Scientist: The target is a Cyanovirin-N domain-containing protein from Dothideomycetes: MKFSGALAIALATLLPAIKANFDVYRVGVSCSGICGNAEGWQVYEAEANCDNDLDWIWRDSDDVSGGKYGVRCEGDGCRRSPDVSTNDIETLEMNFNSDEYHWTFYRDREGAPLVDLDDNVIGTCYPFPATELSCGQSVGRIEGFRKLRCETTYTADDINGNRPTKRSMRHVTM

The starting minibinder is: GKLTEEELLEEIEKIKKQAEKLLRIVTSLMIDDDMDEDEQDELYEKIHNYFKDQYEKKVKILIESQ

Predicted starting complex, target first:
Amino acid sequence: MKFSGALAIALATLLPAIKANFDVYRVGVSCSGICGNAEGWQVYEAEANCDNDLDWIWRDSDDVSGGKYGVRCEGDGCRRSPDVSTNDIETLEMNFNSDEYHWTFYRDREGAPLVDLDDNVIGTCYPFPATELSCGQSVGRIEGFRKLRCETTYTADDINGNRPTKRSMRHVTM
Amino acid sequence: GKLTEEELLEEIEKIKKQAEKLLRIVTSLMIDDDMDEDEQDELYEKIHNYFKDQYEKKVKILIESQ
Repeated sequence: MKFSGALAIALATLLPAIKANFDVYRVGVSCSGICGNAEGWQVYEAEANCDNDLDWIWRDSDDVSGGKYGVRCEGDGCRRSPDVSTNDIETLEMNFNSDEYHWTFYRDREGAPLVDLDDNVIGTCYPFPATELSCGQSVGRIEGFRKLRCETTYTADDINGNRPTKRSMRHVTM
Repeated sequence: GKLTEEELLEEIEKIKKQAEKLLRIVTSLMIDDDMDEDEQDELYEKIHNYFKDQYEKKVKILIESQ
């Protein structure tokens, strides 16, 4: 089918950008004696469940600059809590591996943007609570609550597939 | 009921996989590459022994229930 040149150009410029998303969970580990009050963050493609729960937790830290991977969170919504009225995160800085995977969500900027290190807007995030994730029975449990959905061109698979190599994770057997 | 030998081995493998997953999770959270390597190794050994003990206890309970 042929379009006029002007119409074809206009239709091409109106096509939506390809979008993806990832869901941000605040998580904790419950196991006797060794875990303490260990809490962190996980990133899922959609609502997490115990068939697709992850085997990696991003640490919670006040400093995630440079090679200090992890998540910095500000606001009442940062707590691991079922109360959806406290799902209000003011700032979420996520340093997953490299400068390409280092982004910050700002609730109070125009459009609630997700920005890269050069302050380019790469998406937006919003509160997106879900049923509690609660997995494990025999040897310990992972418990968590979805906090945000971030709409961007990156997926949870991009993030989790590009996580840094960690010396301690080289061999895990029982 | 009572499991067949094949079903029992499958259940033991599930418990093993759960323990290995939690070992990876706790290790990822509690051990940083910033730590001295000897400190990393000592902490990993503690975490590994904890989950190995938990795995062995759960397997023992499962076998004894048969």

All structures and effects here come from computation, not experiment.

Summarise the consequence of the binder mutations I to L at position 31 and D to E at position 33.

Colleague: Predicted binding is about the same. In the binder's loop, L31 keeps the backbone hydrogen bond to target K166 but leaves S168, while E33 loses the bond to target R167. Those lost contacts seem dispensable.

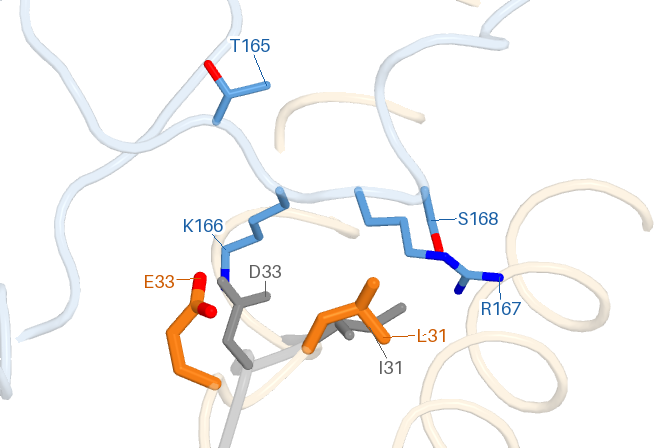
I to L at position 31 and D to E at position 33 near target K166, R167 and S168, with old side chains gray, new ones orange and target residues blue. The close-ups each come from a single predicted structure, whose polar contacts are dashed; the discussion ignores those that don't recur across predictions.

Scientist: Does A to L at position 19 weaken or strengthen the association?

Colleague: Neither, in the predictions. On helix 1, alanine touches target V139 and M174; the larger leucine touches only V139.

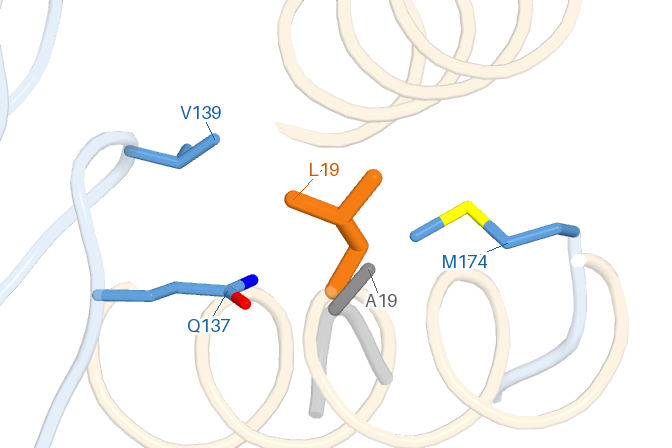
A to L at position 19, with target Q137, V139 and M174.

Scientist: Is the design with A to I at position 19 and Q to D at position 40 a better binder than the parent?

Colleague: No, they're predicted to be on par. I19 keeps only target M174. D40, on helix 2, forms a salt bridge with target K166, but binder I31 loses its bond to that lysine, possibly offsetting the gain.

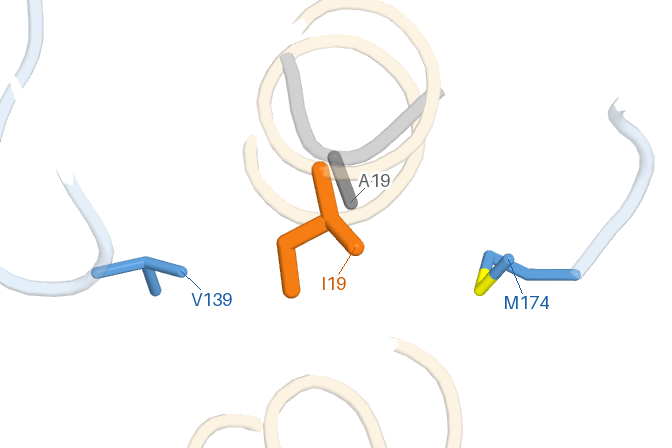
A to I at position 19, with target V139 and M174.

Scientist: How do D to E at position 33 and K to V at position 52 affect the favourability of binding?

Colleague: It is computed to be essentially unaffected. V52, on helix 2, settles against target M174, which lysine only grazes, while E33 again lacks the bond to target R167.

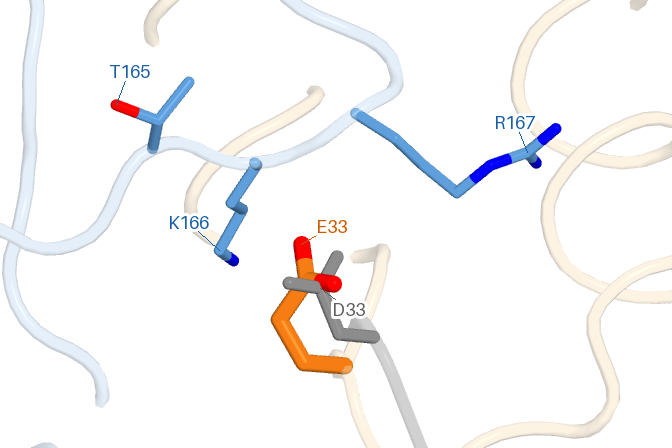
D to E at position 33, with target T165, K166 and R167.

Scientist: State how R to M at position 24 alters the interaction.

Colleague: Its modelled strength holds steady. Methionine keeps this helix 1 position against target D55, M169 and V172 without the salt bridge to D55, suggesting that the charge is not essential.

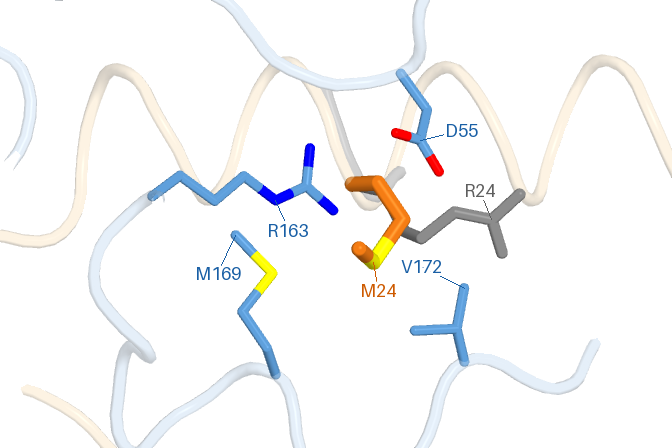
R to M at position 24, with target D55, M169 and V172.

Scientist: With Y to Q at position 50, does the binder hold on as well as before?

Colleague: Yes, about as well, by prediction. On helix 2, tyrosine lies against target C31, S32 and I34. Glutamine touches G33 instead and hydrogen-bonds to the backbone of I34 as well as S32, perhaps compensating for the missing ring.

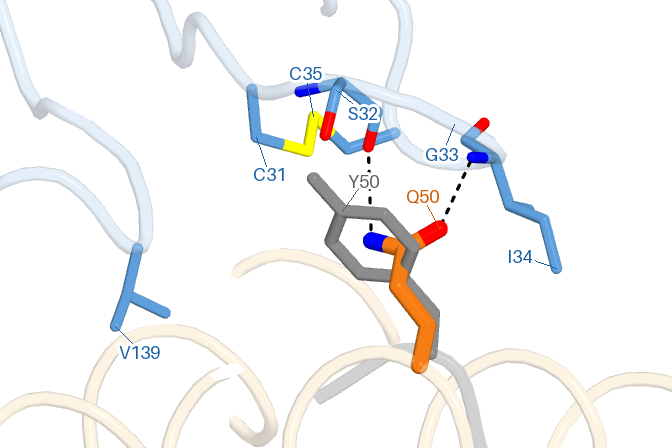
Y to Q at position 50, with target C31, S32, G33 and I34.

Scientist: Summarise the consequence of L to W at position 23.

Colleague: Expected binding is unaltered. Tryptophan adds target T173 to this helix 1 position's contacts with V172 and M174, but binder A19 loses M174. Extra bulk seems to bring no net benefit.

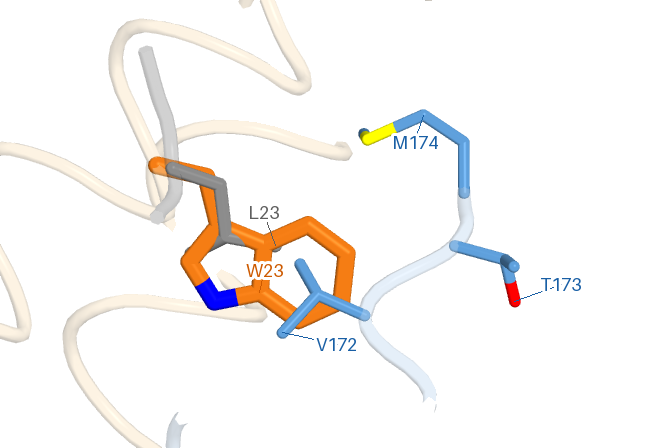
L to W at position 23, with target V172, T173 and M174.

Scientist: Do R to K at position 24 and F to L at position 51 weaken or strengthen the association?

Colleague: They are predicted to do neither. Lysine, also positive, preserves the salt bridge to target D55. On helix 2, the smaller L51 gives up phenylalanine's contact with target C31.

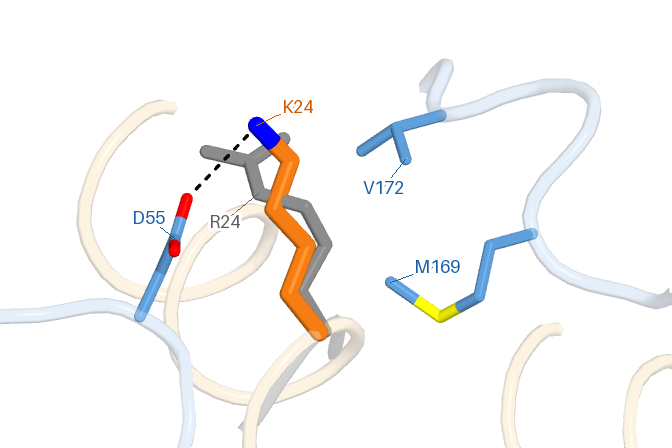
R to K at position 24, with target D55, M169 and V172.

Scientist: Does Y to R at position 44 make a better binder than the parent, still our starting design?

Colleague: Yes, it's the better binder in the predictions, and becomes the parent. This helix 2 position loses its hydrogen bond to the backbone of target H171 and merely brushes M169. However, binder Q18 and K21 gain bonds to the backbone at target G140 and L54, and binder V26 meets target V29, so the benefit may be indirect.

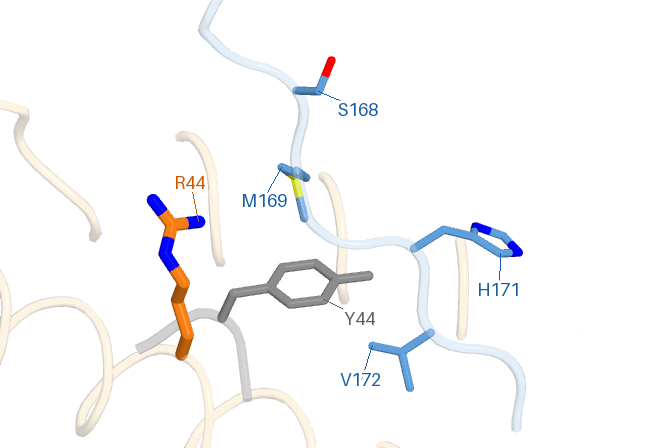
Y to R at position 44, with target M169 and H171.

Scientist: How does Q to E at position 54 affect the favourability of binding?

Colleague: It is predicted to go down. Glutamine on helix 2 grazes target V139, whereas glutamate finds no lasting partner. The new contacts with target G140, L54 and V29 also disappear, which may explain the decline.

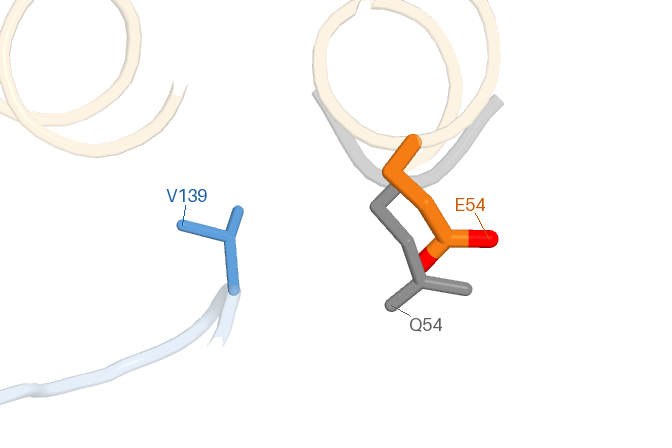
Q to E at position 54, with target V139.

Scientist: State how E to M at position 20 and K to M at position 52 alter the interaction.

Colleague: They leave its computed strength about level. The methionines, one on each helix, both rest on target M174, while binder K16 loses it. More hydrophobic surface here apparently adds little.

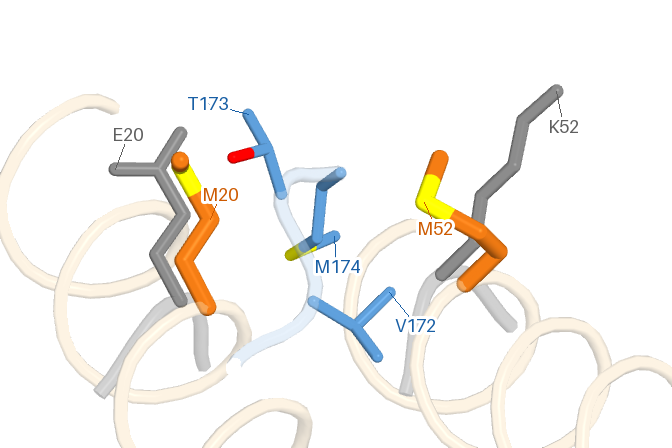
E to M at position 20 and K to M at position 52, with target V172, T173 and M174.

Scientist: With K to L at position 16, does the binder hold on as well?

Colleague: No, it is expected to hold on less well. Either side chain reaches target M174 from helix 1, so that contact doesn't explain it. Losses elsewhere, at target L54, V29 and M169, might contribute.

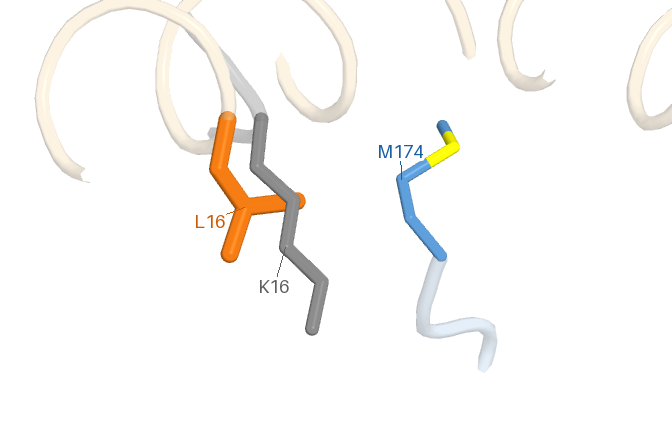
K to L at position 16, with target M174.

Scientist: Summarise the consequence of I to V at position 47 and K to Q at position 58.

Colleague: Predicted binding is enhanced, and both helix 2 mutations carry forward. V47 still touches target I34. Q58 adds a hydrogen bond to target S138, a suitable partner for an amide, and contact with V139. Binder K14 and Q18 also reach target Q137. Neither mutation can take sole credit.

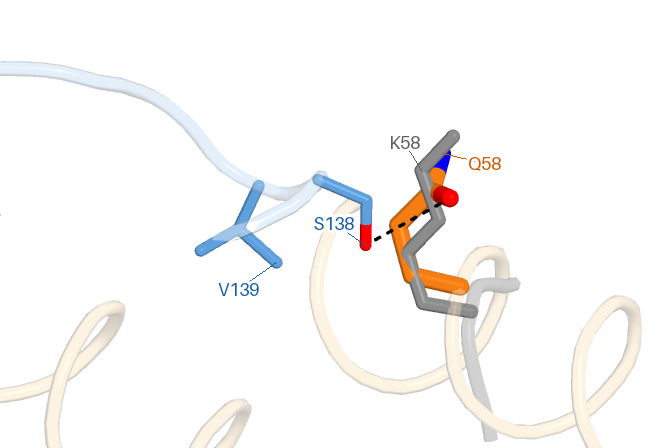
K to Q at position 58, with target S138 and V139.

Scientist: Does K to R at position 16 weaken or strengthen the association?

Colleague: Neither, as modelled. Arginine also lies against target M174. Given the leucine result, a long, positive side chain may be preferred here.

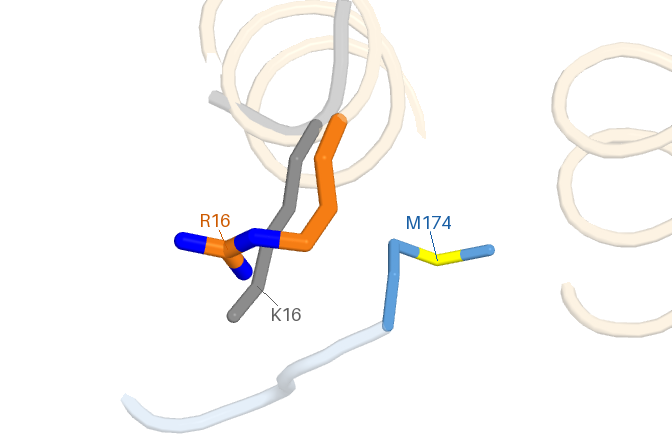
K to R at position 16, with target M174.

Scientist: Is the design with L to D at position 23 and Q to E at position 54 a better binder than the parent?

Colleague: Yes, it's predicted to bind better, and becomes the parent. D23 keeps target V172 and adds M174, while E54 rests against target V139. Binder Y50 gains a bond to the backbone of target G33, and binder F51 reaches M174. Acids are unexpected beside these hydrophobic residues. Since E54 alone fares worse in an earlier parent, either D23 outweighs it or its effect depends on context.

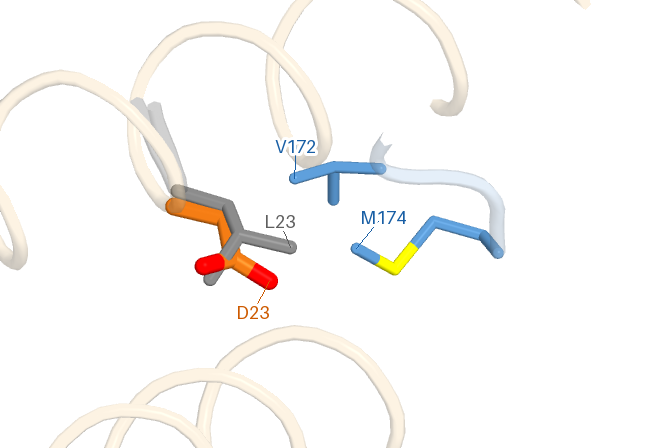
L to D at position 23, with target V172 and M174.

Scientist: How does R to Q at position 44 affect the favourability of binding?

Colleague: It is about unchanged in the predictions, so R44 stays. Glutamine removes a positive charge beside target R170 but also loosens the packing there; the effects may cancel.

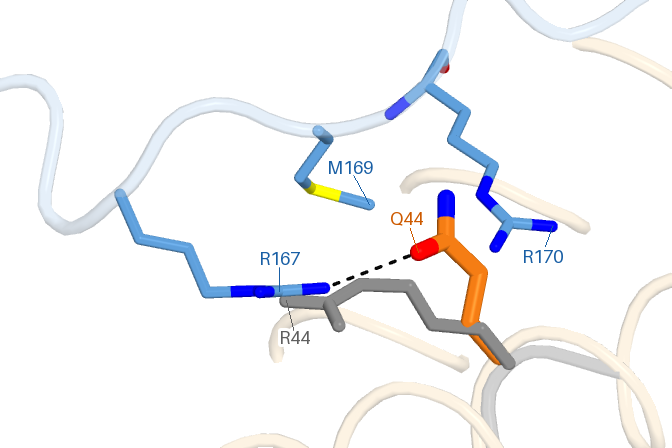
R to Q at position 44, with target R167, M169 and R170.

Scientist: State how E to Y at position 20 and K to H at position 21 alter the interaction.

Colleague: The predicted interaction is greatly diminished. On helix 1, Y20 keeps only target V172, losing T173 and the hydrogen bond to the backbone of M174. H21, shorter than lysine and mostly neutral, loses the salt bridge to target D53 and the bond to the backbone of L54. Either mutation, or both, could be responsible.

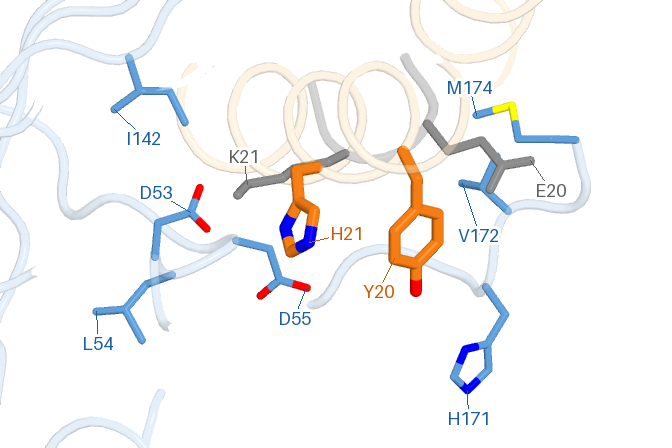
E to Y at position 20 and K to H at position 21, with target D53, L54, D55, V172 and M174.

Scientist: Which design is best overall?

Colleague: The one carrying D23, R44, V47, E54 and Q58, which is predicted to bind far better than the start: GKLTEEELLEEIEKIKKQAEKLDRIVTSLMIDDDMDEDEQDELREKVHNYFKDEYEKQVKILIESQ

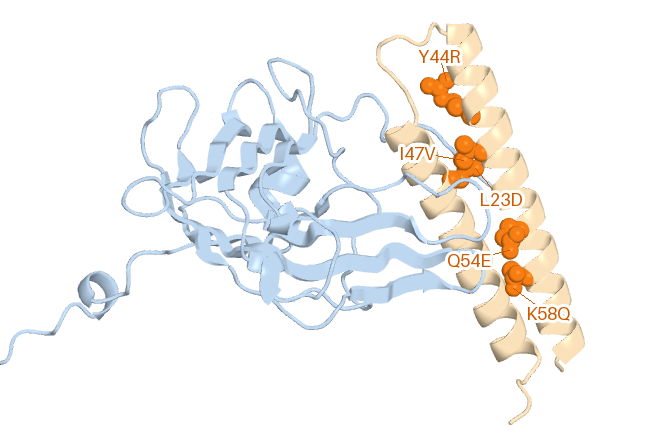
The final complex, with the target pale blue, the binder pale orange and side chains that differ from the start as orange spheres.

Scientist: What does this target want from a binder?

Colleague: The predictions favor polar side chains that reach the target's backbone, alongside hydrophobic packing. On helix 1, Q18, E20 and K21 bond to target G140, M174 and L54 respectively, and K21 also pairs with target D53. Binder L22 and V26 cover target V29, while binder I25 and L29 cover target I57. Position 16 suits lysine or arginine.

On helix 2, Y50 lines the target loop from C31 to I34, though glutamine serves too in the starting design. Position 44 favors arginine over tyrosine, with glutamine comparable to arginine. Also favored are V47 together with Q58, beside target I34 and S138, and E54 together with helix 1's D23, beside target V139 and V172.

The predictions argue against leucine at 16, introducing E54 alone, and especially Y20 with H21. Larger hydrophobic side chains at binder positions 19 and 23 bring no expected gain.